Designing a nanobody against a DUF982 domain-containing protein

The target is a DUF982 domain-containing protein from the Rhizobium/Agrobacterium group: MFRRYVRDYDLPLLGGDMDMCQKVFDIVCAQLHIEAGSELESRLAANIIQFYKQGFPSEPQLMIMARTVAIS

The starting nanobody, numbered sequentially along its chain, is: EVQLVESGGGLVQPGRSLTLSCAASGFTFSTAVMGWYRQAPGKQRELVAAILGGLAFYIDSVRGRFTISRDNAKNSIYLQMNSLRPEDTALYYCARIEETDDGGELALYWGQGTQVTVSS

Predicted structure:
């Protein structure tokens, strides 16, 4: 799901944190009833990747930021 | 009680800059998600920027022009607005954002707002 939005050149950047990003993505999609394949789903994935790249967030930090911007 | 006080709004010409400030009290500021929302006449309130620790988010229309920052020592957030455009005209609100107890919703607390008007 989340993996399909990750460019191959971003995979090494995420490293072992791919599971964390996948988890946040799945939870937010379920909580907000985001339709699979929608533009909202793709924007969520892009935002999660950008947040990770900004500062190596903890899972709780990533969760609340991802939800905040998705609801907005 | 949660208090958020915005300031720094005004009337400016297109292409100019403004800095908005927000003083916060009544909650643990350093761990809170904070943001700026705006509401133009006849439109819904929209997120402009959000900040948590070192993470920042911007909507596409302001990315590269606006910068959100925070000062935990002063319990304040700021919005530096450069290259202002008429479509940035709105009432700007400082917001504290937190999860509700059920984890499915966000609770938003905001101040009175500060008016930004960009007019040629």

All structures and binding effects here come from computation rather than measurement.

The first step puts valine in place of Leu55, a residue in the binder's CDR2 loop that rests against the target's Phe51, Pro57 and Met65. The variant is predicted to be a weaker binder than its parent, the best design so far, and is dropped. It has no reliably modelled position on the target, so its contacts are unknown. Valine is still hydrophobic, but may be too short to span this patch.

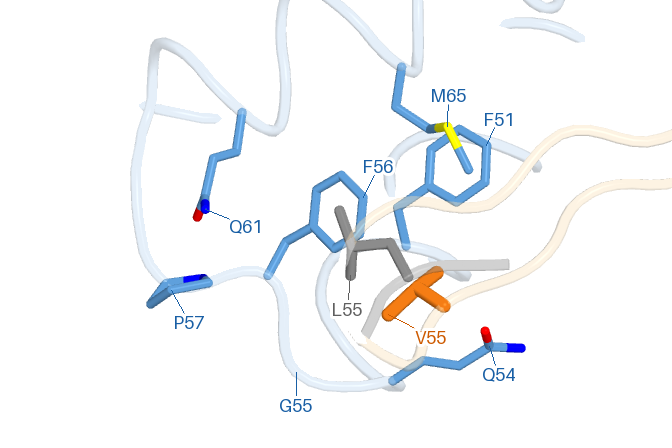
Valine in place of Leu55 near the target's Phe51, Pro57 and Met65, with the old side chain gray, the new one orange and target residues blue. Each close-up shows one of several predicted models, with close polar atoms joined by dashes; the text counts only contacts that most of the models share.

Next come leucine in place of Glu99 and threonine in place of Leu106, both in CDR3. Glu99 forms a salt bridge with the target's Arg67, while Leu106 lies against that arginine and the target's Ile71. What the pair does is sharply reduce predicted binding, so the parent stays. No dependable complex emerges. Losing the charge pairing, the hydrophobic cover or both could be responsible.

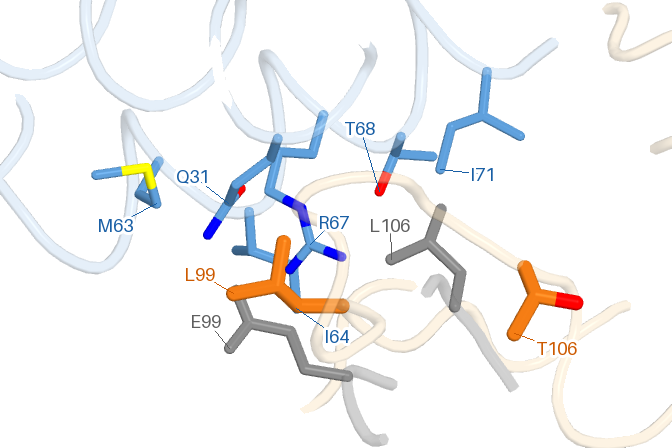
Leucine at 99 and threonine at 106, overlaid on the parent's pose near the target's Arg67 and Ile71.

The following step combines aspartate in place of Leu55, serine in place of Ala56 and phenylalanine in place of Glu105. Leu55 covers the patch around the target's Phe51, Ala56 makes a backbone hydrogen bond to the target's Gln54, and Glu105 in CDR3 grazes the target's Arg67. Note that these swaps greatly weaken predicted affinity, and none is kept. The binder's placement becomes uncertain. Burying a charge in a nonpolar patch is a plausible cause, though the three effects cannot be separated.

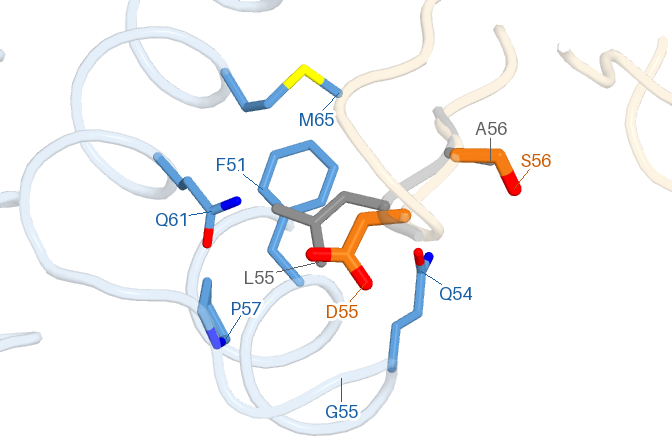
Aspartate at 55 and serine at 56, overlaid on the parent's pose near the target's Phe51, Gln54 and Met65.

Within CDR2, serine goes in place of Ile51 and isoleucine in place of Phe57. Ile51 only brushes the target's Met65, whereas Phe57 sits against the target's Asn47, Phe51 and Val69. For this pair, the predicted binding verdict is strongly unfavorable, and the parent stands. The new contacts cannot be trusted. Isoleucine may be a poor substitute for a broad ring, or serine may deprive the loop of internal support.

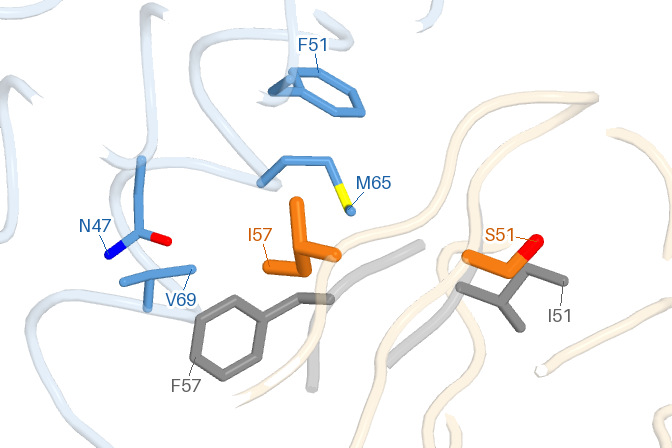
Isoleucine at 57 and serine at 51 of the binder, with the target's Asn47, Phe51, Met65 and Val69.

Now tryptophan goes in place of Leu52, a CDR2 residue touching the target's Gln61 and Met65. The swap severely compromises predicted affinity and is discarded. No convincing bound arrangement is found, probably because the rigid double ring needs more room than leucine's site offers.

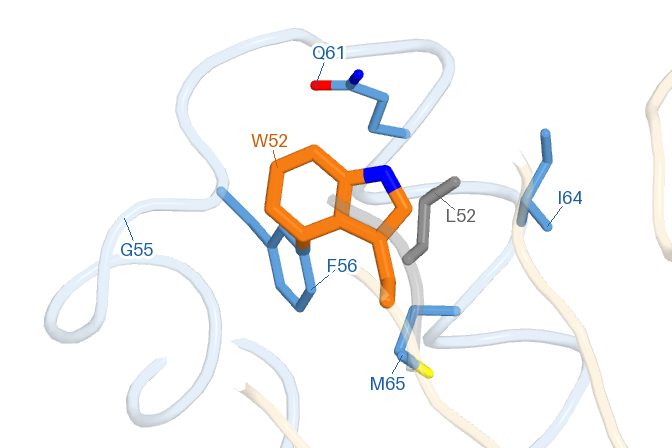
Tryptophan in place of Leu52, with the target's Gln61, Ile64 and Met65.

In CDR3, the next step puts serine in place of Gly103 and phenylalanine in place of Leu106. The glycine skims the target's Arg67, and the leucine meets its Arg67 and Ile71. This variant is predicted to bind about as well as the parent, which is retained. Ser103 makes no lasting contact, while Phe106 lies on the target's Arg67, Thr68 and Ile71. There seems to be room for a ring here, but little reward for it.

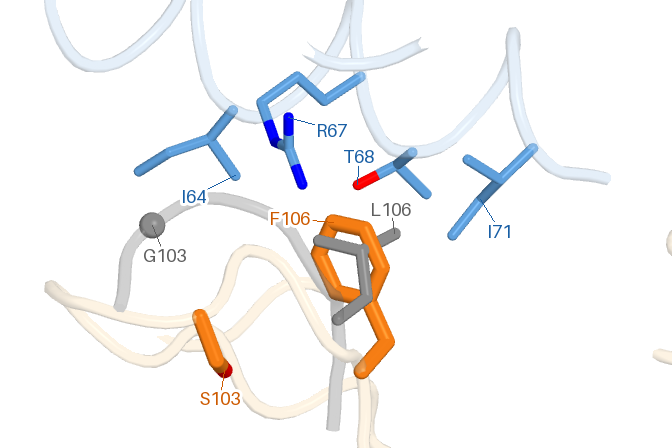
Phenylalanine at 106 and serine at 103, with the target's Arg67, Thr68 and Ile71.

Proline in place of Val33 then accompanies isoleucine in place of Ala56. Val33, in CDR1, touches the target's Ile64, and Ala56 has the backbone bond to the target's Gln54. What these swaps do is cut predicted binding heavily, and both are dropped. The model gives no clear docking. Proline may distort CDR1, or isoleucine may fit poorly beside the polar glutamine.

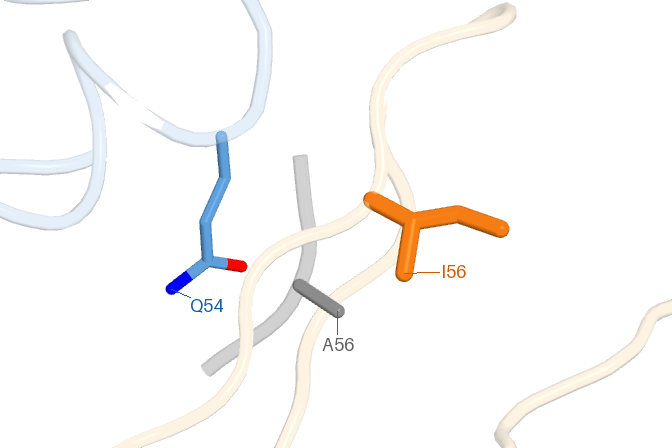
Isoleucine in place of Ala56, beside the target's Gln54.

Another step puts tyrosine in place of Val33, against the target's Ile64, and serine in place of Leu52, against the target's Gln61 and Met65. Note that predicted affinity falls steeply, so the parent remains. With no credible complex to inspect, crowding by tyrosine and lost hydrophobic contact at serine are both possible explanations.

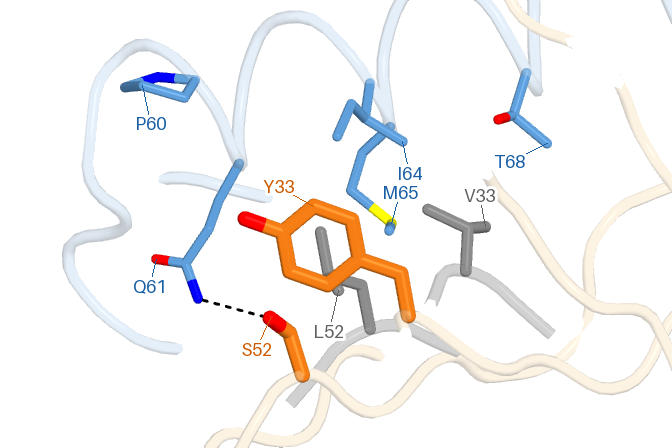
Tyrosine at 33 and serine at 52, with the target's Gln61, Ile64 and Met65.

Three CDR2 neighbors change together, with serine in place of Leu55, threonine in place of Ala56 and leucine in place of Phe57. The outer two originally share the target's Phe51, and the middle one bonds to its Gln54. Looking at the trio, the computed binding verdict is very unfavorable, and it is set aside. The binding geometry is unresolved. Shrinking both side chains that meet the target's aromatic ring is a likely cost, but no swap is isolated.

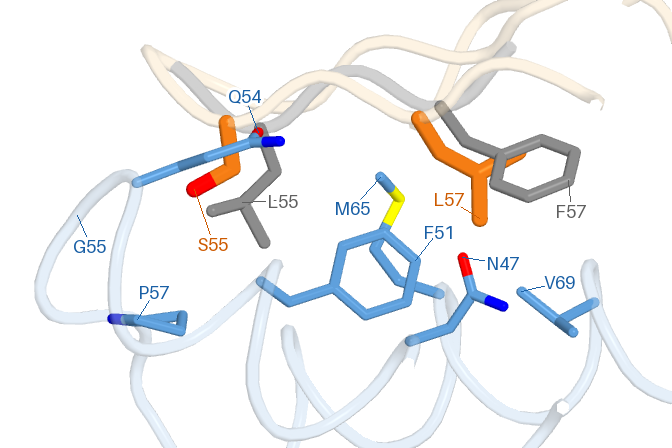
Serine at 55 and leucine at 57, with the target's Phe51, Pro57, Met65 and Val69.

Threonine in place of Leu106 now appears alone, replacing the side chain on the target's Arg67 and Ile71. The swap largely spares predicted affinity, and the parent is unchanged. Thr106 has no consistent contact with the target, so leucine's packing seems dispensable. This points to the loss of the binder's Glu99 as the likelier problem in the earlier pair, although that swap has not been made by itself.

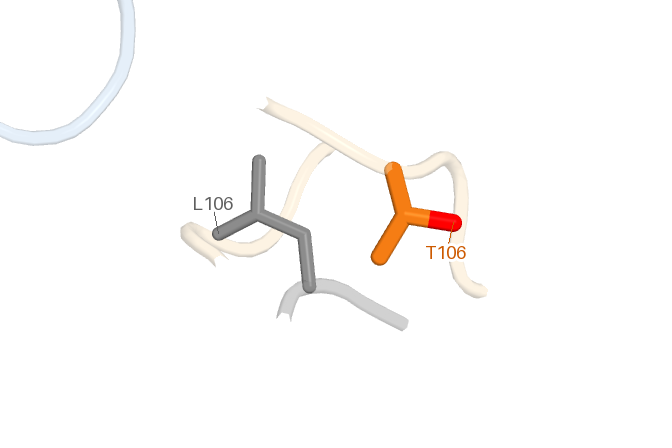
Threonine in place of Leu106, with the parent overlaid on the new pose and no target residue near enough to draw.

Next are methionine in place of Ala50, tryptophan in place of Glu98 and threonine in place of Gly103. Ala50 in CDR2 lightly touches the target's Met65 and Thr68; in CDR3, Glu98 has no regular target partner and Gly103 grazes the target's Arg67. This variant is a weaker predicted binder than the parent and is not kept. Its position on the target is uncertain. Methionine may overfill the space at 50, though either CDR3 swap could also reshape that loop.

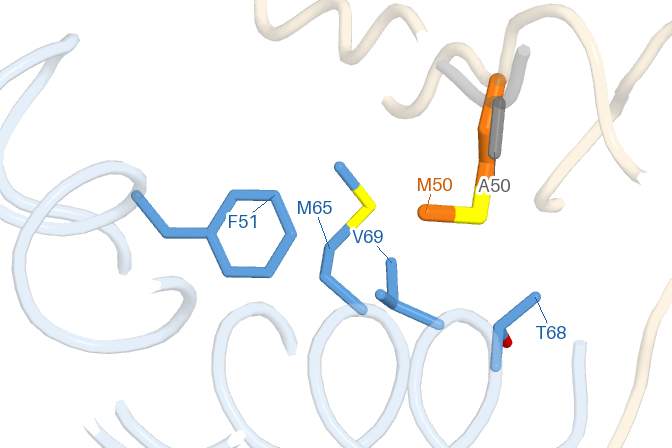
Methionine in place of Ala50, with the target's Met65, Thr68 and Val69.

The next combination is glycine in place of Leu55, tyrosine in place of Phe57 and valine in place of Leu106. The first two positions meet the patch around the target's Phe51, and the third meets its Arg67 and Ile71. What the combination does is greatly reduce modelled binding, leaving the parent in place. No reliable contacts are available. Glycine is a reasonable suspect, since it removes a packed side chain and loosens the backbone, and every variant lacking Leu55 has fared worse.

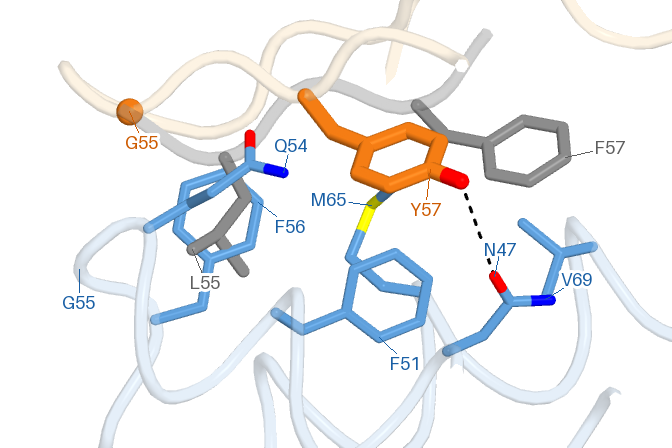
Tyrosine at 57 and glycine at 55, with the target's Asn47, Phe51, Met65 and Val69.

Tyrosine then goes in place of Ala50, whose methyl group just reaches the target's Met65 and Thr68. Note that this single swap markedly weakens predicted affinity, and it is rejected. The binder has no well-defined placement. A light contact need not mean spare room: this result and the methionine variant both suggest a narrow gap suited to a small residue.

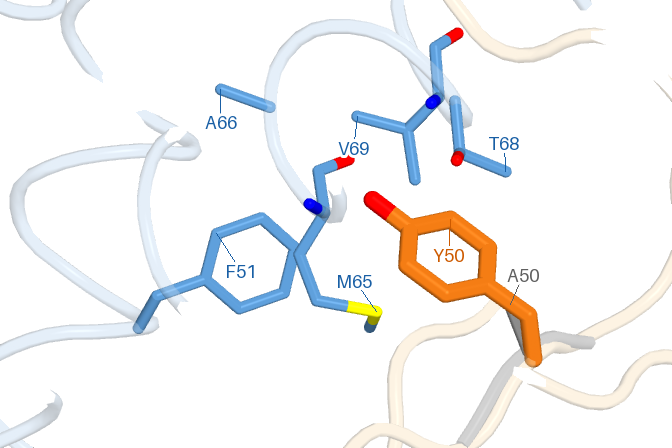
Tyrosine in place of Ala50, overlaid on the parent's pose near the target's Met65, Thr68 and Val69.

Threonine in place of Ala56 is now paired with isoleucine in place of Ala107. Ala56 has its backbone bond to the target's Gln54, while Ala107 in CDR3 makes no persistent contact. For these swaps, the predicted binding verdict is favorable, and the variant becomes the parent. Thr56 keeps the backbone bond and adds a hydrogen bond to the same glutamine, while Ile107 stays off the target. Threonine's hydroxyl is the likelier source of the gain, though an indirect effect of isoleucine remains possible.

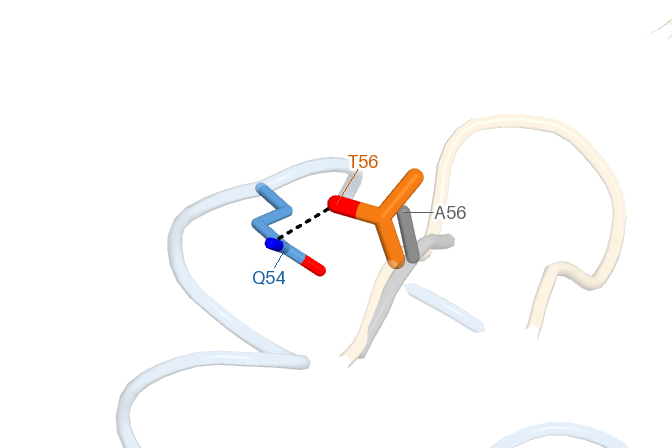
Threonine in place of Ala56, beside the target's Gln54.

On this parent, alanine goes in place of Val33, which here touches the target's Ile64 and Met65. The swap boosts predicted affinity and is carried forward. Ala33 retains the contact with the target's Ile64, the binder's Ile97 and Glu99 join it there, and its Ala50 settles against the target's Met65. Meanwhile, Ile97 leaves the target's Thr68, and the binder's Gly104 loses a backbone hydrogen bond to the target's Arg67. The smaller side chain may let the surrounding loops seat more snugly on the helix.

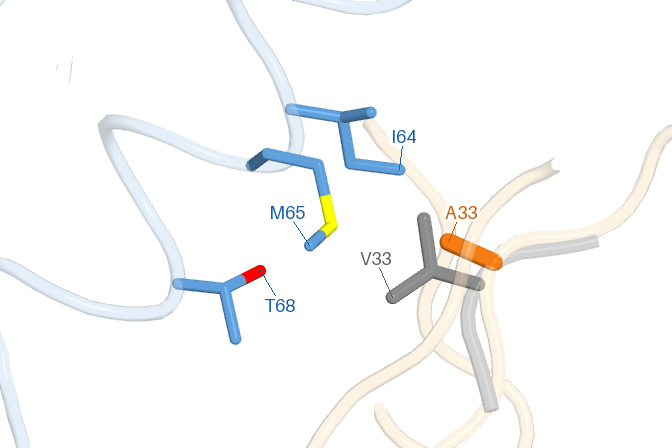
Alanine in place of Val33, with the target's Ile64, Met65 and Thr68.

Tyrosine in place of Phe57 is then tried alone, at the ring touching the target's Asn47, Phe51 and Val69. The variant is essentially no different from the parent in predicted binding and is not adopted. Tyr57 touches the same residues, suggesting that the ring matters and the hydroxyl adds little. This supports the earlier suspicion of glycine at 55, although the parent has since changed.

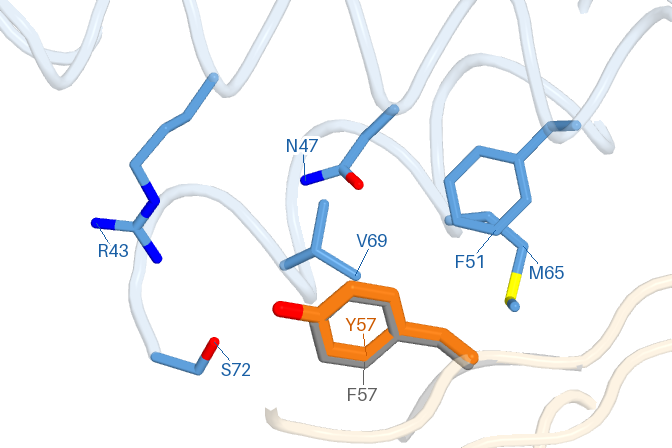
Tyrosine in place of Phe57, with the target's Asn47, Phe51 and Val69.

In CDR3, tyrosine goes in place of Ile97, asparagine in place of Gly103 and alanine in place of Leu106. Ile97 rests on the target's Ile64, Gly103 brushes the target's Gln31 and Arg67, and Leu106 now lies on the target's Arg67 and Thr68. What these swaps do is drastically reduce predicted binding, so the parent stays. No trustworthy complex results. Since position 106 has tolerated other changes, crowding at 97 or lost flexibility at 103 seems more likely.

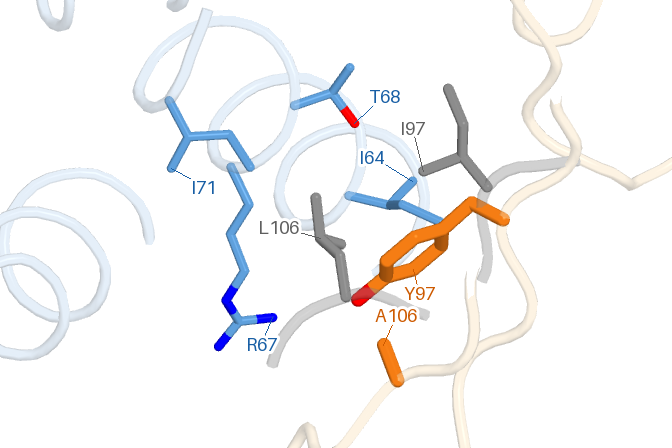
Alanine at 106 and tyrosine at 97, overlaid on the parent's pose near the target's Ile64, Arg67 and Thr68.

Another step brings arginine in place of Gly54, tyrosine in place of Phe57 and tyrosine in place of Leu108. In CDR2, Gly54 skims the target's Gln54 and Phe57 covers the target's Asn47, Phe51 and Val69; Leu108 in CDR3 has no stable contact. Note that together these improve predicted affinity, and all three are kept. Tyr57 preserves the ring's contacts, Arg54 only grazes the target's Gln54 and Gly55, and Tyr108 just reaches the target's Ile71, against which the binder's Leu106 packs again. These small changes do not clearly explain the gain. Tyr57 alone is neutral, so one or both of the other swaps probably contribute.

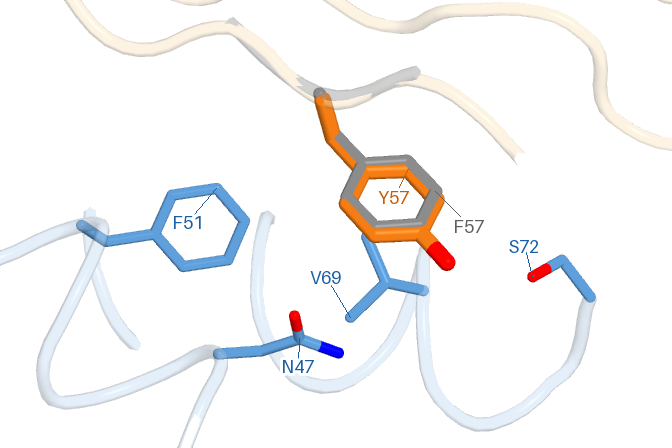
Tyrosine in place of Phe57, with the target's Asn47, Phe51, Val69 and Ser72.

That variant is the best overall, with a confidently modelled interface and far better predicted binding than the start. It carries Ala33, Arg54, Thr56, Tyr57, Ile107 and Tyr108: EVQLVESGGGLVQPGRSLTLSCAASGFTFSTAAMGWYRQAPGKQRELVAAILGRLTYYIDSVRGRFTISRDNAKNSIYLQMNSLRPEDTALYYCARIEETDDGGELIYYWGQGTQVTVSS

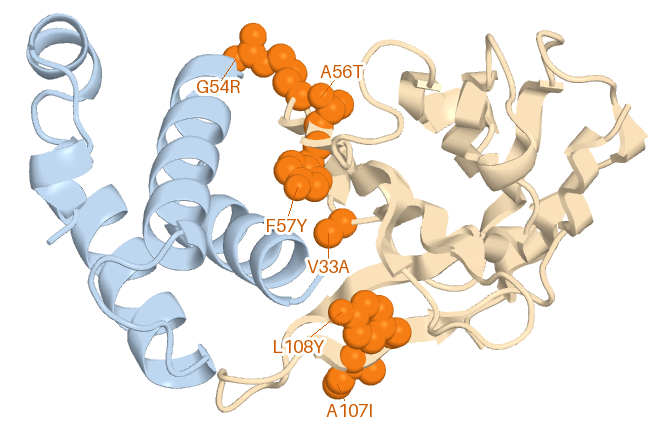
The whole final complex, with the target pale blue, the binder pale orange and side chains that differ from the start as orange spheres.

The predictions favor a binder whose CDR2 fits closely over the target's hydrophobic Phe51, Met65 and Val69. That means leucine at binder positions 52 and 55 and either phenylalanine or tyrosine at 57, with threonine at 56 to hydrogen-bond to the target's Gln54. Alanine is favored at binder positions 33 and 50, facing the target's Ile64 and Met65. In CDR3, the favored designs keep Ile97 against the target's Ile64 and the negative charge of Glu99 beside the target's Arg67, while position 106 is forgiving. The framework's Leu47 also touches the target's Val69 and Ser72, but its importance is untested, as are the separate contributions of the binder's Arg54, Ile107 and Tyr108.

The predictions argue most directly against bulky rings at binder positions 50 and 52 and a shorter side chain at 55. Less certainly, because those swaps come in groups, they discourage polar residues at 52 or 55, proline or tyrosine at 33, tyrosine at 97, and giving up the ring at 57 or the charge at 99.